Designing a minibinder against an actinomycete metal-binding protein

The target is a mycothiol-dependent maleylpyruvate isomerase metal-binding domain-containing protein from Actinomycetes: MDHEARWYAIEQERLHLADMLESLTPHEWDAPSLCEGWRVRDVAAHVALGANPPLRAAAREAIRTYGRFNKMNQALGIAYGSRPVDQIVAALRKHAASRKLPPITNQRNILADTLIHAQDIALPLSRDHHMPVELARDSADRLWEMIWPMWAKRRYRGVRFTATDTAWSAGRGSDVHGPISALLMVLGGRRATLSHLSGDGLPHLTPRV

The starting binder has 71 residues: MTRRDRRQVRELVRKMQEDDNHPLTRRDAREYHRLFRKALREARRDPDALRALATLALGAPYNGFGFFDDD

In silico complex, binder last:
């Protein structure tokens, strides 16, 4: 997948997320997401922040949390997620075509972030949000190949992942197979999609994450 | 923060943003953590450290994954 095609895909996925968010009830906006400590509204705000990163707010939260990285990011998402939901959606639409990157990230990480966080919202709400197979494949490759902070090759040592809906596989060992979208969520550390997977390797995916 | 430290922050940003396939290697992770902690310690008294902290704190797109060690 080339660089220009990936920016176009990121824009489209941000817009598709915005469309889903516009359909949410007030109760759904406040529901827990797959991200511990974040409501649906907080995850949505986080995706929008990736398109227009707030440098000063990030530094402030790093100081307030004594550099505890997960706590810092959690607090930042809650702060921006506490705004009126129409402003969260508007920010995502406004910046959908943005090519701005947080300093320590790249295009492929933003695509993976966008795809996974859309499911972090949709799955707890039992909403069927489409993840395009070719985008999921591209992001699965990225998460498998990168080292810090994913460590996928180490975390899933002894497992061979095989997609059932596209030509993709990674790793060696006991078989885990299913839709590439469910495999991507596992590579991203989510356990919500394990029920969509099959194979003798499934016991290796719990509870070691 | 030293002039060398600031150069290393810029180099880490450059590696990530100029190469879509750049892995964050073990060396990158150690350098990131060293620079982040130093910037955090010095941010209240050193404007260069505050600027570096702002840069390094925005590595956060991964943080919804929960993989970082907060210790």
């Amino acid at each position: 997948m080339d660089h220009e095609a990936r920016w176009y895909a990121i824009e489209q996925e941000r817009l598709h997320l915005a469309d889903m968010l516009e359909s949410l009830t007030p109760h759904e906006w406040d529901a827990p997401s797959l991200c511990e400590g974040w409501r649906v509204r907080d995850v949505a705000a986080h995706v929008a922040l990736g398109a227009n990163p707030p440098l000063r707010a990030a530094a402030r939260e790093a100081i307030r949390t004594y550099g505890r990285f997960n706590k810092m990011n959690q607090a930042l998402g809650i702060a921006y997620g506490s705004r009126p939901v129409d402003q969260i959606v508007a920010a995502l639409r406004k910046h959908a075509a943005s090519r701005k990157l947080p300093p320590i990230t790249n295009q492929r990480n933003i695509l993976a972030d966008t795809l996974i966080h859309a499911q972090d919202i949709a799955l707890p709400l039992s909403r069927d949000h489409h993840m395009p197979v070719e985008l999921a494949r591209d992001s699965a490759d990225r998460l498998w190949e990168m080292i810090w902070p994913m460590w996928a090759k180490r975390r899933y040592r002894g497992v061979r992942f095989t997609a059932t809906d596209t030509a993709w596989s990674a790793g060696r060992g006991s078989d885990v197979h299913g839709p590439i979208s469910a495999l991507l969520m596992v590579l991203g550390g989510r356990r919500a999609t394990l029920s969509h997977l099959s194979g003798d390797g499934l016991p290796h995916l719990t509870p070691r994450v | 923060m030293t002039r060398r430290d600031r150069r290393q922050v810029r180099e880490l940003v450059r590696k990530m943003q100029e190469d879509d396939n750049h892995p964050l290697t073990r060396r990158d992770a150690r350098e990131y953590h060293r620079l982040f902690r130093k910037a955090l310690r010095e941010a209240r008294r050193d404007p260069d450290a505050l600027r570096a902290l702002a840069t390094l704190a925005l590595g956060a797109p991964y943080n919804g994954f929960g993989f970082f060690d907060d210790d």

The site on the target includes a helical surface bearing Leu55, Ala58, Ala62, Ile63, Phe69 and Met72, a loop from Leu101 to Asn106, and a largely hydrophobic loop from Met146 to Trp151. Several arginines add positive charge. The binder meets it with three helices, the loop after its first helix, and a tail.

All structures and outcomes here are computed predictions, judged at the binding interface, and none is measured. Each trial mutates the parent sequence, meaning the best design so far, and is compared with it.

What happens when D19E, L58V and F68E are made together? The binder's Asp19 backbone hydrogen-bonds to target Asn106, Leu58 nestles among target Pro53, Pro54, Leu55, Ala58 and Pro103, and Phe68 lies against target Phe69, Trp148 and Pro149. The design comes out behind in the prediction. Glu19 bonds to target His3 instead, Val58 exchanges target Pro53 and Pro54 for Pro102, and Glu68 only grazes target Asn70. Lost hydrophobic contact is a likely cause, though no single mutation can be blamed.

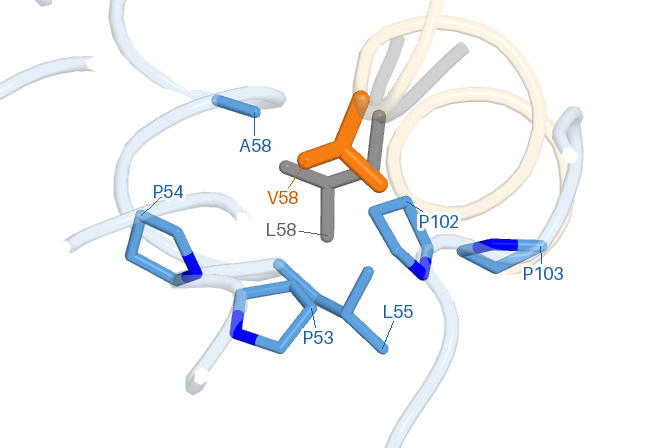
L58V beside target Pro53, Pro54, Leu55 and Pro103, with the old side chain gray, the new one orange and target residues blue. Dashes in these pictures mark polar contacts in a single prediction; the text counts only contacts that most of the models share.

How does A54W fare? Ala54, in the binder's third helix, touches target Leu55. By the model, the mutant is less likely to bind. Trp54 meets target Arg56 and Ala59 instead, suggesting that the ring cannot fit where the methyl group sits.

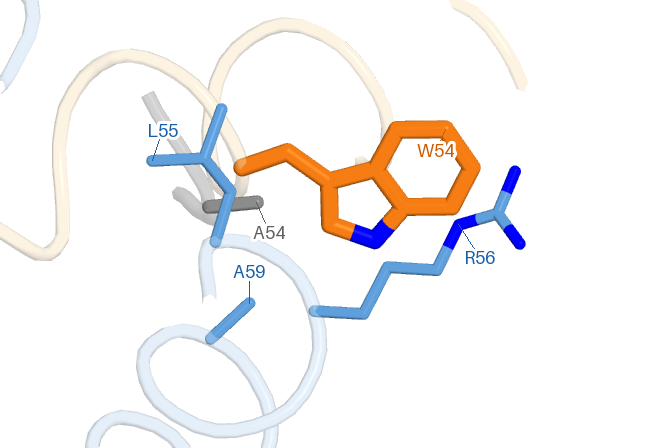
A54W with target Leu55, Arg56 and Ala59.

What does F65N do in the binder's tail? Phe65 rests against target Ile116, Met150 and Arg190. This mutation comes out behind in the prediction. Asn65 only skims target Gly188 through Arg190, and a small polar amide probably cannot replace a ring on that nonpolar surface.

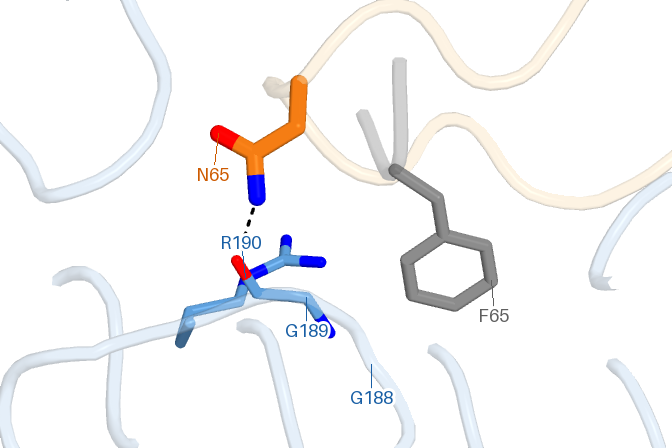
F65N near target Gly188, Gly189 and Arg190, with the old binder laid onto the new pose.

What follows from A57L? Ala57, in the binder's third helix, sits against target Ala58 and Met72. The model makes this design far less likely to bind. Leu57 keeps those neighbors and adds target Ala59, Ala62 and Phe69. More contact need not mean a better fit: the larger side chain may crowd closely spaced helices.

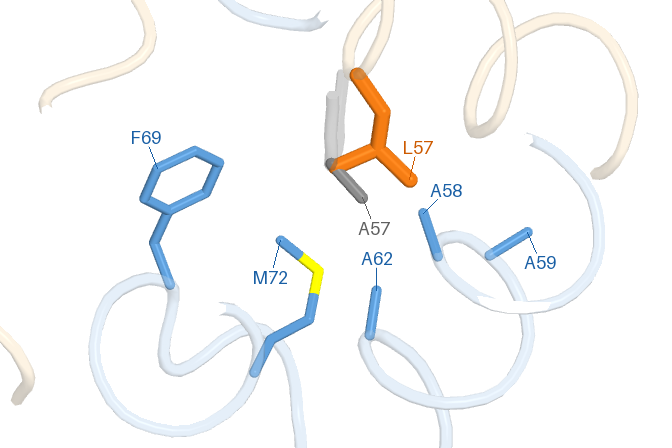
A57L among target Ala58, Ala59, Ala62, Phe69 and Met72.

How does D20H affect the binder's first loop? Asp20 forms a salt bridge with target Arg6, hydrogen-bonds to target His3 and, through its backbone, Asn106, and touches target Arg108. The mutant is less likely to bind, by the model. His20 gives all this up for a faint contact with target Arg142, and binder Asp19 loses its backbone bond too. A carboxylate seems better suited to this arginine-rich patch.

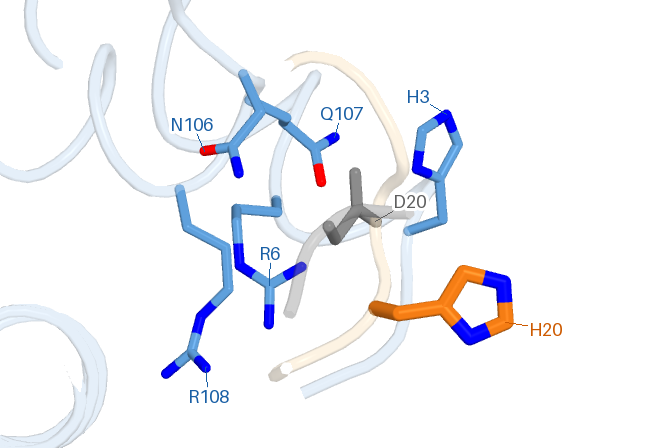
D20H with target His3, Arg6, Asn106 and Arg108.

What about A29H, A57V and F67L together? Binder Ala29 touches target Trp148, Ala57 meets target Ala58 and Met72, and Phe67 covers target Pro149, Met150, Arg155, Gly188 and Gly189. In the prediction, the combination comes out far behind. His29 gains a hydrogen bond to target Trp148, Val57 adds target Ala62, and Leu67 retains only target Pro149. Crowding at position 57 would agree with A57L, but this trial does not isolate it.

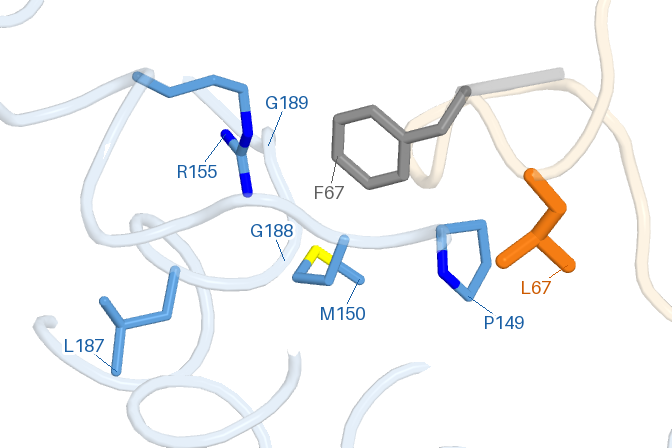
F67L with target Pro149, Met150, Arg155 and Gly189.

Where do D20I, L53V and A60V lead? Binder Asp20 holds its polar network, Leu53 contacts target Ala62 and Ile63, and Ala60 touches target Phe69. The design is less likely to bind, by the model. Ile20 makes backbone hydrogen bonds but loses target His3 and Arg6. Val53 shifts to target Ala59, and Val60 to target Ile104, Trp148 and Pro149. The missing carboxylate may matter, as with D20H, though the other mutations could contribute.

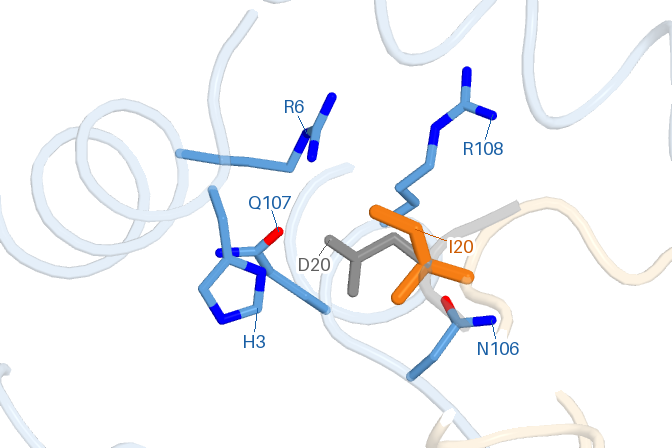
D20I with target His3, Arg6, Asn106 and Arg108.

What does L53F change? Leu53, in the binder's third helix, lies against target Ala62 and Ile63. The mutant comes out behind in the prediction. Phe53 keeps only target Ala62, and the binder's first helix loses contacts with target Pro103. Leucine's shape may fit better here, since valine also loses target Ile63.

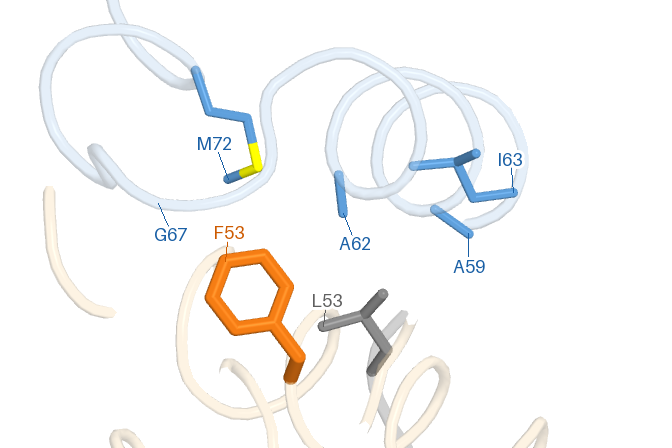
L53F near target Ala59, Ala62 and Ile63.

How does the binder's tail respond to F68D? Phe68 contacts target Phe69, Trp148 and Pro149, and its backbone bonds to target Asn70. By the model, this design is less likely to bind. Asp68 finds no lasting partner, and binder Asp70 loses contacts too. Together with the trial containing F68E, this suggests that an acid is a poor substitute among the target's rings.

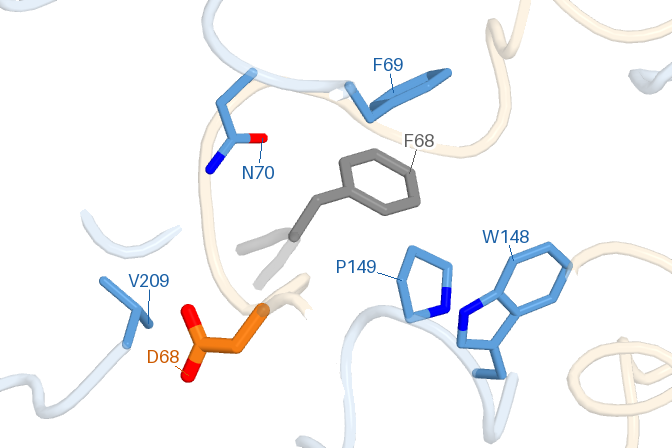
F68D with target Phe69, Asn70, Trp148 and Pro149.

What is the effect of P23V? Pro23, in the binder's first loop, only brushes target Arg142, Glu145, Met146 and Ile147. The mutant comes out ahead in the prediction and becomes the parent sequence. Val23 settles against target Met146 and Ile147, so its branched side chain probably covers hydrophobic surface that proline leaves underused.

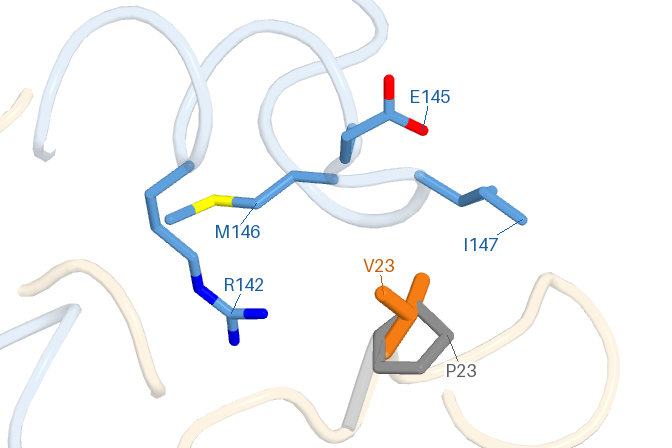
P23V with target Arg142, Glu145, Met146 and Ile147.

What does F36Y do in the binder's second helix? Phe36 touches target Gly67 and Met72. The design comes out about level in the prediction and is not kept. Tyr36 hydrogen-bonds to the target's Gly67 backbone and trades target Met72 for Phe69. The gains and losses may simply cancel.

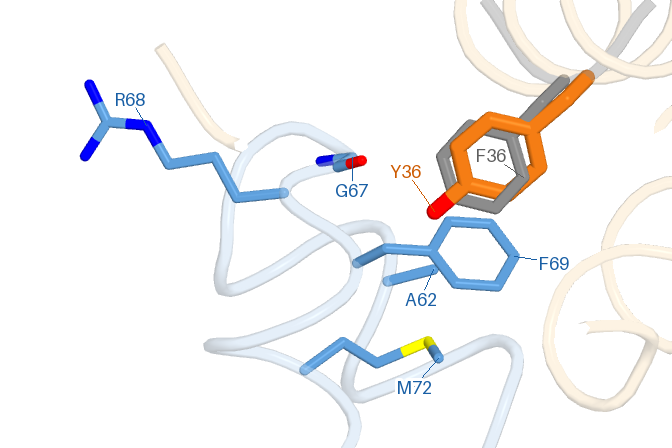
F36Y with target Gly67, Phe69 and Met72.

How does F67R fare? In this parent sequence, Phe67 rests against target Met150 and Arg155. The mutant is more likely to bind, by the model, so F67R joins P23V in the parent sequence. Arg67 hydrogen-bonds to the backbone of target Gly189, while binder Pro61 gains target Asn73 and binder Tyr62 gains target His46. These additions may outweigh the repulsion expected from nearby target Arg155.

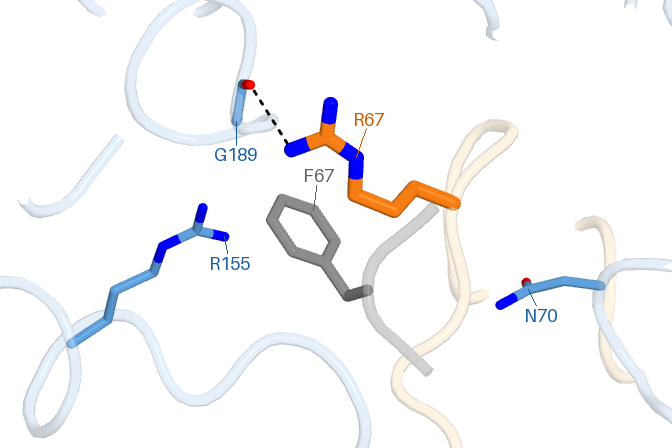
F67R near target Asn70, Arg155 and Gly189, with the old binder laid onto the new pose.

What does F36Y do with binder Arg67 in place? Phe36 still touches target Gly67 and Met72. Here the mutation comes out behind in the prediction and is dropped. Tyr36 makes the same contacts as before, but binder Tyr62 and Asn63 lose their hold on target Thr105. The local contacts do not explain the difference, so those losses elsewhere may be responsible.

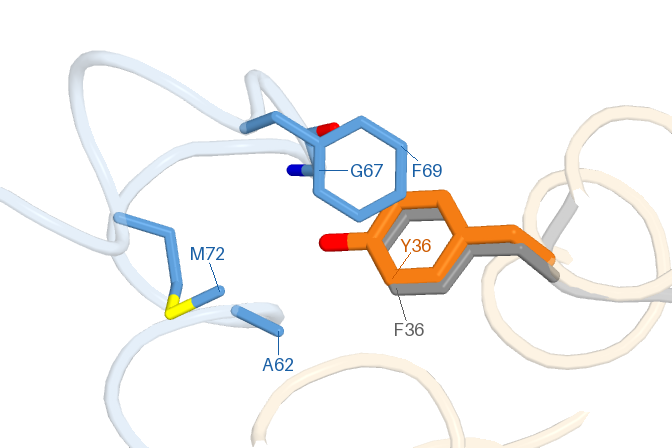
F36Y near target Ala62, Gly67, Phe69 and Met72.

What comes of the charge reversal R51E? Arg51, in the binder's third helix, has no persistent contact with the target. By the model, the mutant is about as likely to bind, and the parent sequence stays. Glu51 has no partner either, which probably explains why its charge matters little.

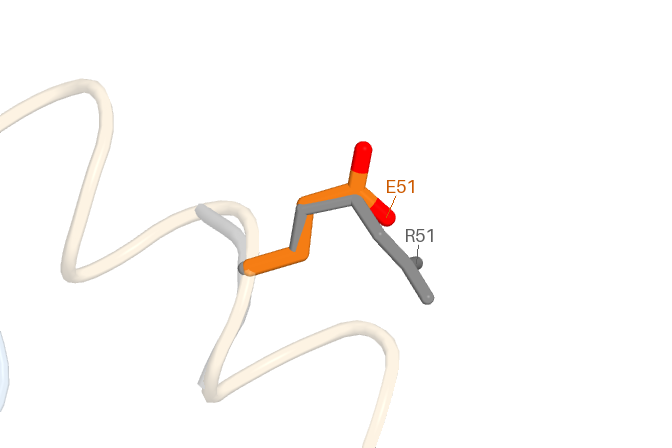
R51E, with no target residue close enough to be drawn.

What happens with Q17N, F36Y and P61I together? Gln17, in the binder's first helix, hydrogen-bonds to the target backbone from Leu101 to Pro103. Binder Phe36 touches target Gly67 and Met72, and Pro61, in the third helix, touches target Asn73. The combination comes out ahead in the prediction, and all three mutations enter the parent sequence. Asn17 bonds to the backbone of target Pro102 and Thr105, Tyr36 again bonds to target Gly67, and Ile61 reaches target Met72 as well as Asn73. Isoleucine may cover the methionine that tyrosine leaves, but no mutation can be credited individually.

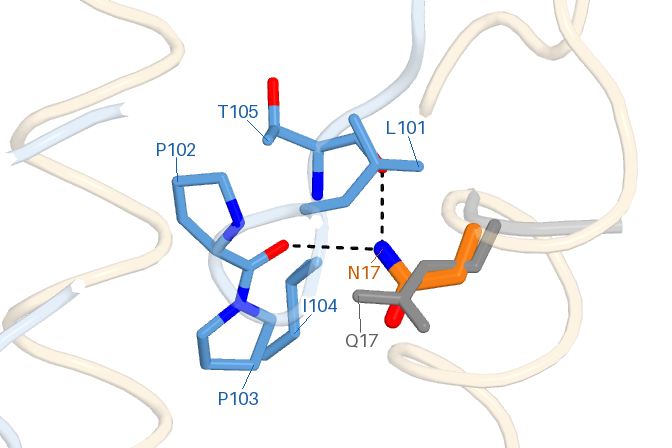
Q17N beside the target loop from Leu101 to Thr105.

How do L40I, A54S and T55V compare? Binder Leu40 contacts target Ile63 and Tyr66, Ala54 touches target Leu55, and Thr55 meets target Pro103 and Ile104. The prediction puts the design roughly level, leaving the parent sequence unchanged. Ile40 moves to target Ala62 and Gly67, Ser54 adds a hydrogen bond to the target's Leu55 backbone, and Val55 keeps threonine's partners. These similarly sized replacements seem to offer a comparable fit.

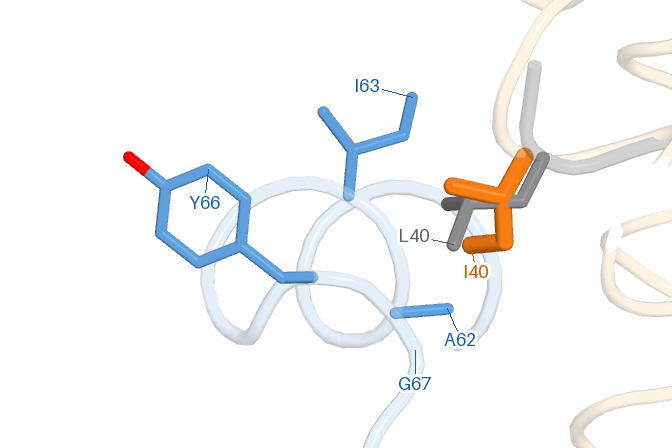
L40I with target Ala62, Ile63, Tyr66 and Gly67.

What does T55I do alone? Thr55, in the binder's third helix, lies against target Pro103 and Ile104. The mutant is about equally likely to bind, by the model, and is not carried forward. Ile55 touches the same residues, as valine does, suggesting that threonine's hydroxyl is dispensable here.

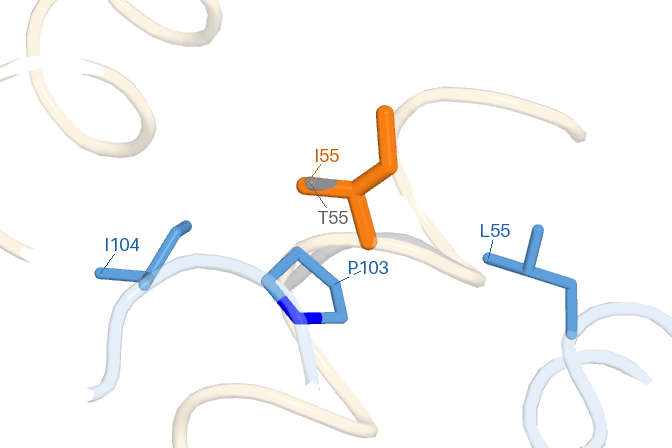
T55I with target Leu55, Pro103 and Ile104.

The best design overall carries Q17N, P23V, F36Y, P61I and F67R. It comes out far ahead of the start in the prediction, and its interface is modelled with confidence. Its sequence is: MTRRDRRQVRELVRKMNEDDNHVLTRRDAREYHRLYRKALREARRDPDALRALATLALGAIYNGFGRFDDD

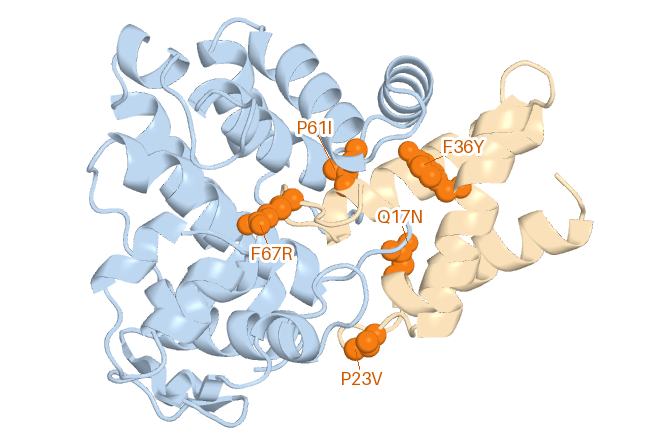
The whole final complex, with the target pale blue, the binder pale orange and side chains that differ from the start as orange spheres.

Against this target, the predictions favor hydrophobic side chains sized to their surroundings. On the binder, that means valine at 23 against target Met146 and Ile147, leucine at 53 against target Ala62 and Ile63, phenylalanine at 65 against target Ile116 and Met150, and phenylalanine at 68 against target Phe69 and Pro149. Positions 54 and 57, which face a target helix, do best when small.

Among polar contacts, the predictions favor aspartate at binder position 20, near target His3 and Arg108, and arginine at 67, reaching the target's Gly189 backbone. Binder Asn17, Tyr36 and Ile61 are favored only as a group, while positions 51 and 55 tolerate the mutations tried. The predictions argue against removing the acid at 20, replacing the rings at 65 and 68 with small polar or acidic groups, and placing bulky side chains at 54 or, above all, 57.